A nanobody against a Cyclobacteriaceae lipocalin-like protein

An arginine on a beta strand, with acidic residues nearby, marked the site where this nanobody met its target, a lipocalin-like domain-containing protein from Cyclobacteriaceae. All structures and binding effects described here were predicted, and none was measured.

Target sequence: MNRLPLFILILGLFSCNLDGNETSPSTNISVAELTEDLVQNSGLRVVQFIEDGVDETSDYTGFIFNFSTDGRVTATRNDQVVSGTYRVFRDDGETELAMIFPANSVLNEFTDDWYFRGKTNNRITFEDDDPDDDLDRIVFEY

Starting nanobody: EVQLVESGGGLVQAGGSLRLSCVASGIISSDSFLAWYRQPPGNERDWVATIDDGRTNYADSVKGRFTVSRDNAKNTLYLQMNSLEPEDTATYYCWDLKRKIWGQGTLVTVSS

Co-folded model of the target and the binder:
Amino acid sequence: MNRLPLFILILGLFSCNLDGNETSPSTNISVAELTEDLVQNSGLRVVQFIEDGVDETSDYTGFIFNFSTDGRVTATRNDQVVSGTYRVFRDDGETELAMIFPANSVLNEFTDDWYFRGKTNNRITFEDDDPDDDLDRIVFEY
Amino acid sequence: EVQLVESGGGLVQAGGSLRLSCVASGIISSDSFLAWYRQPPGNERDWVATIDDGRTNYADSVKGRFTVSRDNAKNTLYLQMNSLEPEDTATYYCWDLKRKIWGQGTLVTVSS
Repeated sequence: MNRLPLFILILGLFSCNLDGNETSPSTNISVAELTEDLVQNSGLRVVQFIEDGVDETSDYTGFIFNFSTDGRVTATRNDQVVSGTYRVFRDDGETELAMIFPANSVLNEFTDDWYFRGKTNNRITFEDDDPDDDLDRIVFEY
Repeated sequence: EVQLVESGGGLVQAGGSLRLSCVASGIISSDSFLAWYRQPPGNERDWVATIDDGRTNYADSVKGRFTVSRDNAKNTLYLQMNSLEPEDTATYYCWDLKRKIWGQGTLVTVSS
């Protein structure tokens, strides 16, 4: 009996540690889970903001975002307060964060439908839904 | 297919009141995220109020004067506008954010 194939097959089969949930950017997050992540964490900071492939993060450094269960979102930097509204929902198999801020506010660029792309222990990544344009991204950190 | 039709605009003196209506044709479900926007002459459309599953939010410039409400039985969104000011002069639009559809607008003119 040849013993080489047995232990090689066992090792090969256990390499079916298939790509885990962690390596697949998941749009499977529920509305309830994403909403909880936004609402329960005190103060979300913008650590990346990209618009049309241009890194504009420095324009928003220092803003602290707070999401409330009543559908209000506020962003505060020093004594500047910008108030808007938000909704988390599912559409076409994706979970989205819609935010609306006043058009004359510094946060007008955040007014959009933002698609969930993944999270870590302390970061949440969103991108907009226009795949044929340059990258638009928000990364919140908490 | 959903269409939104605004009505109730007109000429009103400062301090007066108007109620705008937005009637939806087709199905408006509880998952709709509905908003009022307005476009002052020579300016871009700007957010006024939202209603989402009974939760209401307002732009600071109208808070306390305007009230958004919804009658699902009539497929109608309302905007009650009180204590109107000349700066409230605009075309008012209804917006369904989820379906990304606009109404055609209704003109409100507030005179001194």

Numbering runs sequentially along each chain, without an antibody scheme. Every mutation was in the binder and was made on the best design so far.

The first design combined F33V, N57Y and K100Y. In CDR1, Phe33 had packed on target Tyr86, Arg87 and Ile100. In CDR2, Asn57 had hydrogen-bonded to target Thr85 and the Asp70 and Gly71 backbone, while CDR3's Lys100 paired with target Asp113. The change was predicted to hurt binding badly. No reliable pose emerged, and no single mutation could be blamed.

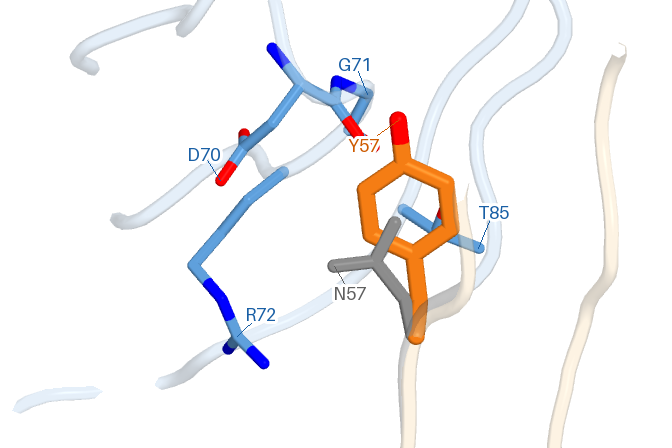
N57Y on the earlier pose, with the old side chain gray, the new one orange, and target Asp70, Gly71, Arg72 and Thr85 blue. In every panel, a dashed line is a polar contact in that particular model; the text goes by what most predictions agree on, which may be fewer bonds.

R55Y replaced a CDR2 arginine that hydrogen-bonded to the target's Thr69 backbone and lay against Asp70. The variant's affinity was estimated to be far below that of the starting design. Its placement was uncertain, perhaps because a rigid ring could not mimic arginine's flexible reach.

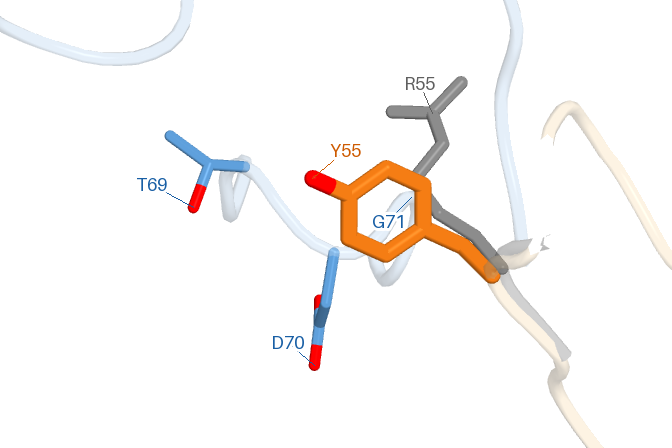
R55Y on the earlier pose, beside target Thr69, Asp70 and Gly71.

F33V, R55G and N57W together altered the contacts with target Tyr86, Arg87 and Ile100 and with the stretch from Thr69 to Arg72. Given these mutations, the model expected greatly diminished binding. The complex was poorly defined, plausibly through lost packing and hydrogen bonds combined.

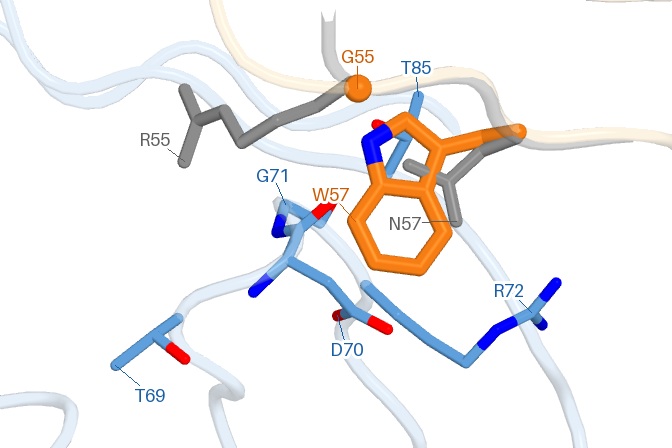
N57W and R55G on the earlier pose, near target Asp70, Arg72 and Thr85.

R55H put histidine in place of the arginine beside target Thr69 and Asp70. Predicted engagement of the target waned sharply, leaving no dependable pose. Histidine is shorter and mostly uncharged, so it probably suited this acidic spot poorly.

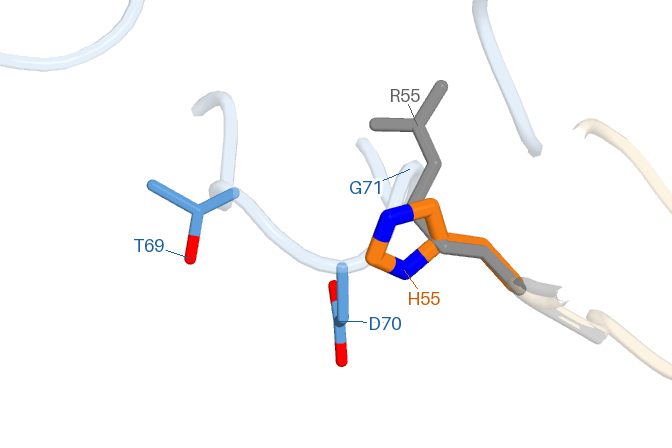
R55H on the earlier pose, beside target Thr69, Asp70 and Gly71.

D31N, D52F and G54E came next. Asp31 had bonded to target Arg87 through its backbone, CDR2's Asp52 formed a salt bridge with that arginine, and Gly54 had no lasting contact. Were the binder to take on all three, the expected result would be a large loss of binding. The binder found no settled position, and losing the salt bridge was one possible cause.

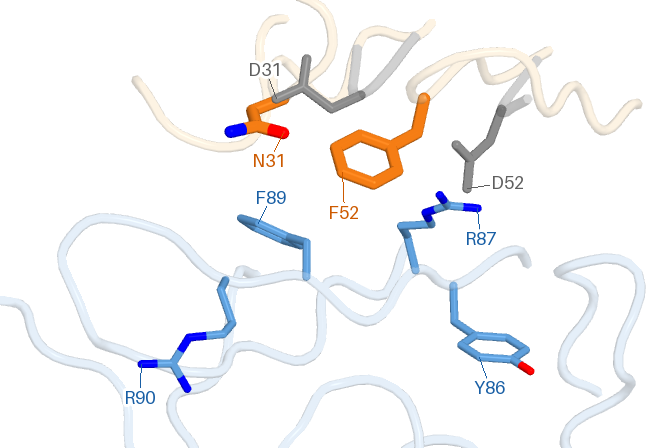
D52F and D31N near target Tyr86, Arg87, Phe89 and Arg90.

Y58E replaced a CDR2 tyrosine that only grazed target Arg72. The predicted consequence was strengthened binding, and the mutation was carried forward. Glu58 made no consistent target contact, so the contacts did not explain the gain.

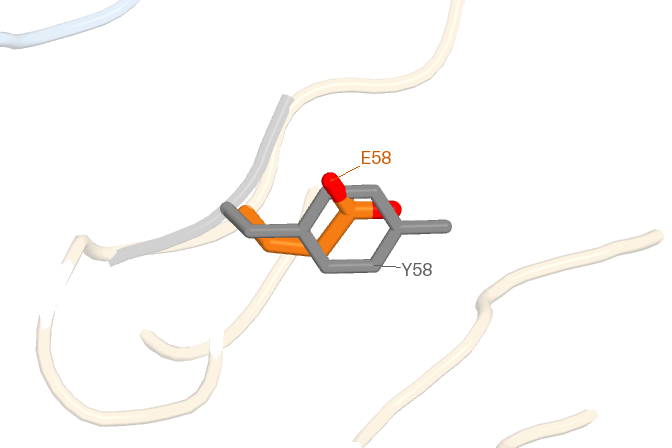
Y58E, with no target residue close enough to be drawn.

N57S shortened the asparagine that now bonded to the target's Asp70 backbone and packed on Arg72 and Thr85. The change was predicted to hurt binding severely. No credible pose remained, possibly because serine could not match the amide's reach and bonding geometry.

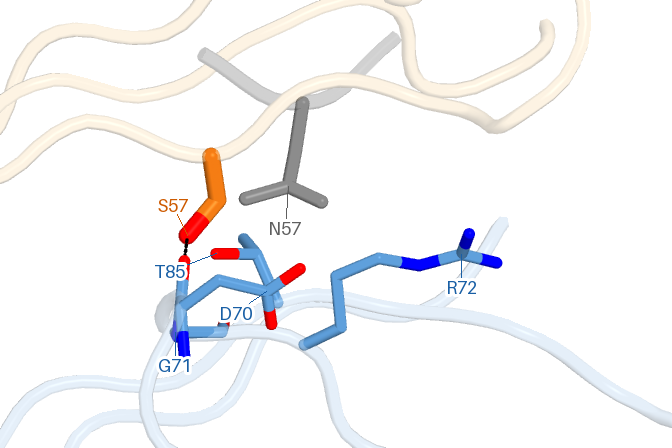
N57S beside target Asp70, Gly71, Arg72 and Thr85.

D31W placed tryptophan at the CDR1 position whose backbone bonded to target Arg87. The variant's affinity was estimated to be much lower than that of the best design so far. Its pose was unresolved. Tryptophan retains the backbone atoms, so added bulk or lost charge seemed the likelier cause.

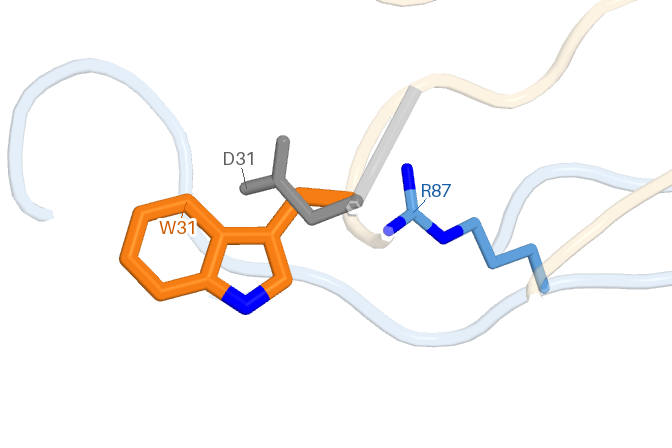
D31W on the earlier pose, beside target Arg87.

K98T replaced a CDR3 lysine that just brushed target Asp91. Given K98T, the model expected improved binding, and it was kept alongside Y58E. Thr98 hydrogen-bonded to target Arg87, so a marginal contact had apparently been traded for a useful one.

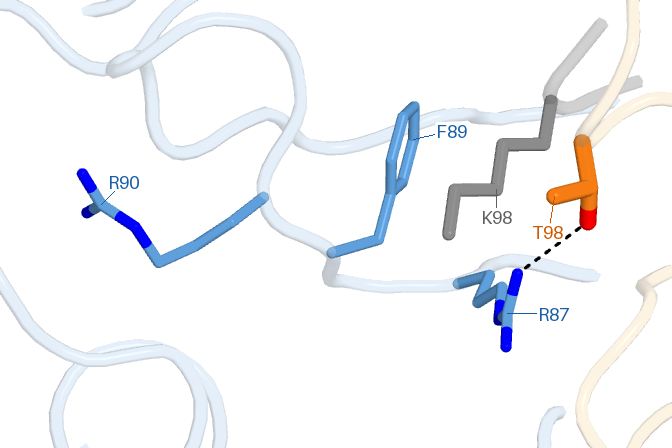
K98T near target Arg87, Phe89 and Arg90.

D31N, D52N and R55T changed both aspartates contacting target Arg87 and the arginine beside target Thr69 and Asp70. Modelled engagement fell steeply. Asn31 kept the backbone bond, Asn52 and Thr55 still packed on the target, and Phe33 gained contact with target Tyr86. The Arg87 salt bridge and the Thr69 hydrogen bond were gone, however, which suggested that packing could not make up for them here.

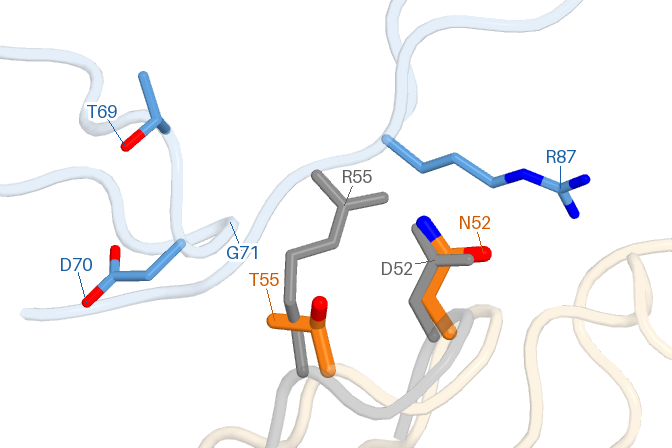
R55T and D52N near target Thr69, Asp70, Gly71 and Arg87.

D52T exchanged the salt-bridge partner of target Arg87 for threonine. With it, the binder would be expected to suffer a major loss of binding. The model could not place the variant reliably, consistent with this pose depending on the charge pair.

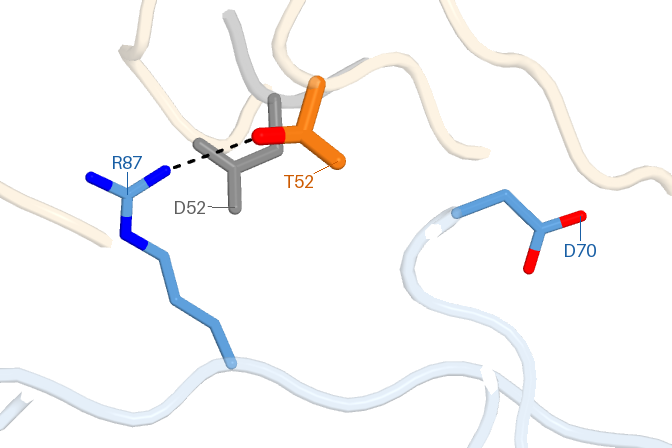
D52T near target Asp70 and Arg87.

D52F, alone this time, put a ring in place of the same aspartate facing target Arg87. The computed consequence was greatly weakened binding, without a trustworthy pose. Phenylalanine can stack on arginine, but in this setting that apparently could not replace the salt bridge.

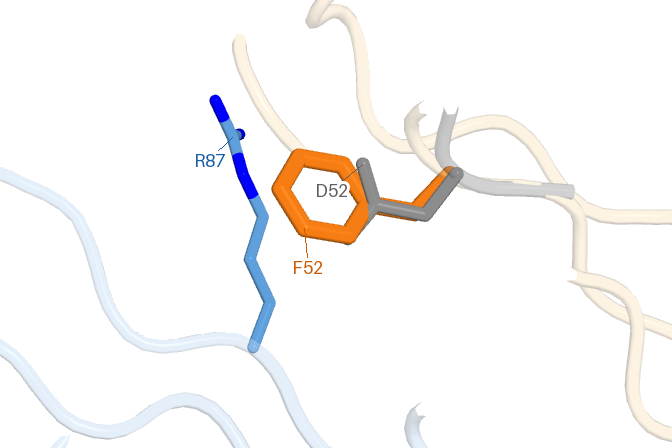
D52F beside target Arg87.

N57R lengthened the residue lying against target Asp70, Arg72 and Thr85. The change was predicted to hurt binding heavily. The docking was uncertain, and crowding or repulsion from target Arg72 may have contributed.

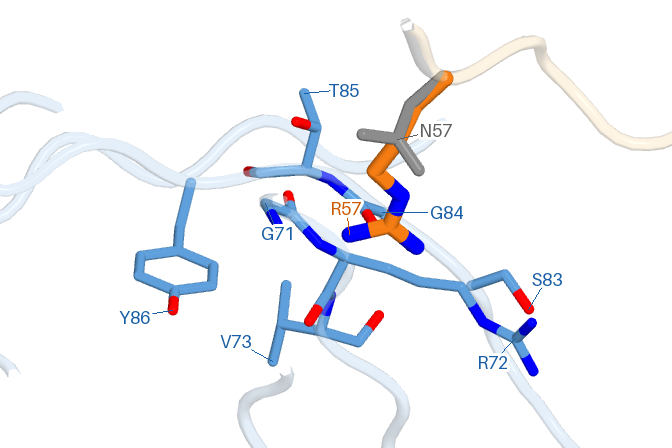
N57R on the earlier pose, near target Gly71, Arg72 and Thr85.

D52F, L97N and T98R were then made together. Asp52 and Thr98 had both bonded to target Arg87, while CDR3's Leu97 only skimmed target Ala98 and Asp113. The variant's affinity was estimated to be far higher than that of the best design so far, and all three were kept.

The pose shifted. Phe52 packed on target Arg87 and Phe89. Asn97 hydrogen-bonded to target Asp113 and the Met99 and Asp112 backbone, and packed on Ile100. Arg98 formed salt bridges with target Asp91, Glu96 and Asp113. Binder Asp31 lost its Arg87 bond and sat near the like-charged target Asp91, and binder Glu44 and Asp46 let go of target Ala103. Since D52F alone had fared poorly, the new CDR3 contacts probably supported a pose that could accommodate the ring, though neither CDR3 mutation was made alone.

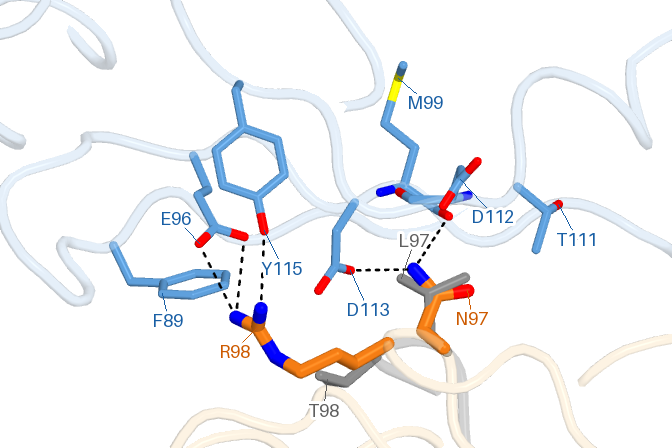
L97N and T98R, with the old binder laid onto the new pose, near target Glu96, Met99, Asp112 and Asp113.

T50K replaced a CDR2 threonine that hydrogen-bonded to target Thr85 and packed on it and Ile100. Given T50K, the model expected sharply diminished binding. No convincing complex formed, probably because a long, charged side chain fitted poorly against this uncharged patch.

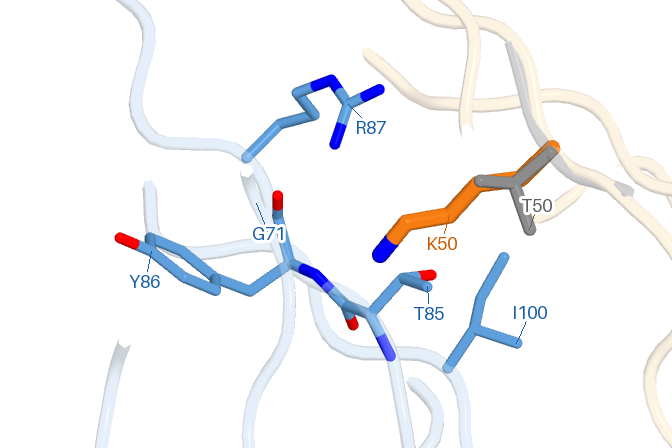
T50K on the earlier pose, near target Thr85, Arg87 and Ile100.

F33D, T50L and N97D changed the ring lying across target Thr85 to Arg87, Ala98 and Ile100, the threonine bonded to target Thr85, and the amide bonded to target Met99, Asp112 and Asp113. Predicted engagement waned drastically, and the pose became doubtful. Burying one new acid and placing another beside target aspartates were plausible causes, but their effects could not be separated.

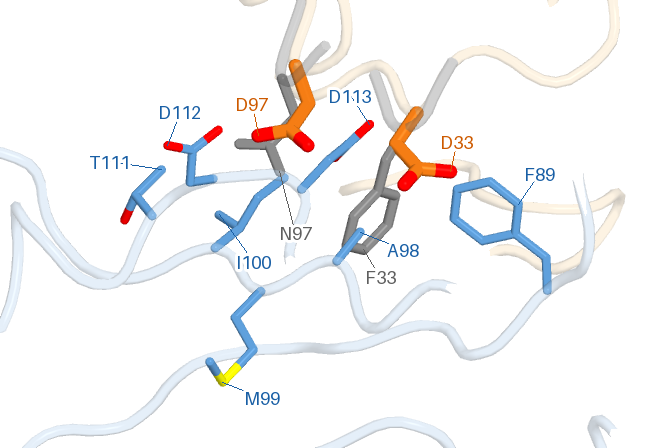
N97D and F33D on the earlier pose, near target Ile100, Asp112 and Asp113.

N97Y swapped the amide bonded to target Met99, Asp112 and Asp113 for a large ring. Were the binder to adopt it, the predicted result would be a severe loss of binding. No firm pose was found, likely because tyrosine could not reproduce those close hydrogen bonds.

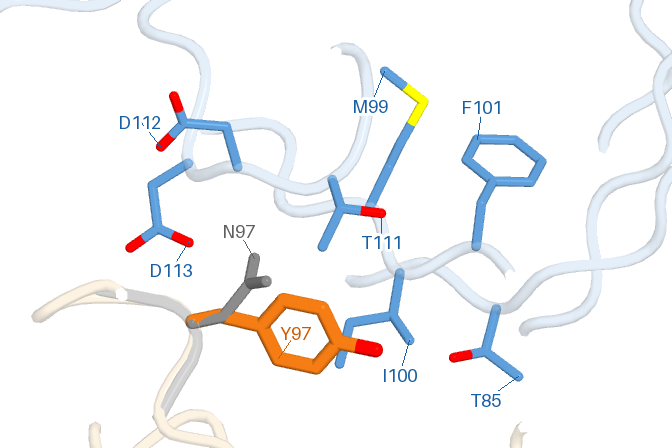
N97Y on the earlier pose, near target Met99, Ile100, Asp112 and Asp113.

R98K put lysine in place of the arginine paired with target Asp91, Glu96 and Asp113. The expected consequence was roughly preserved binding, and Arg98 stayed. Lys98 made the same salt bridges, suggesting that either cation served in the shifted pose, although the original lysine here had hardly reached the target.

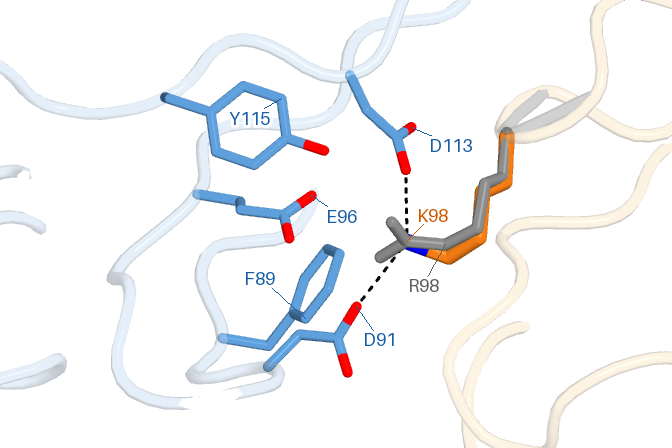
R98K near target Asp91, Glu96 and Asp113.

The best design overall carried D52F, Y58E, L97N and K98R relative to the start. It had a confidently modelled interface and was predicted to bind far better than the starting nanobody.

Final nanobody: EVQLVESGGGLVQAGGSLRLSCVASGIISSDSFLAWYRQPPGNERDWVATIFDGRTNEADSVKGRFTVSRDNAKNTLYLQMNSLEPEDTATYYCWDNRRKIWGQGTLVTVSS

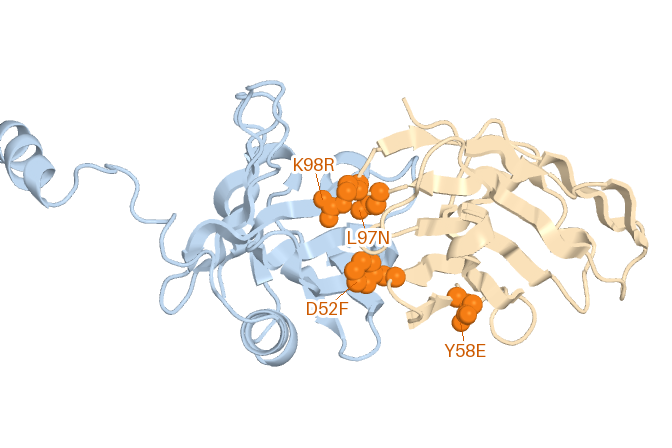
The final complex, with the target pale blue, the binder pale orange and the changed side chains as orange spheres.

For this target, the predictions favored a long cation at binder position 98 facing target Asp91, Glu96 and Asp113, with a compact amide at 97 bonding to the nearby backbone. Target Thr85 and Ile100 were covered by binder Phe33, Thr50 and framework Trp47. Target Arg87 suited aspartate at binder position 52 in the original pose, and phenylalanine only alongside the new CDR3 residues. Glutamate was preferred to tyrosine at 58, and Arg55 and Asn57 were best left alone, though they were varied only before the pose shifted. The predictions argued against bulky rings at 31, 55 and 97, lysine at 50, serine or arginine at 57, and removing the Arg87 salt bridge without adding support elsewhere.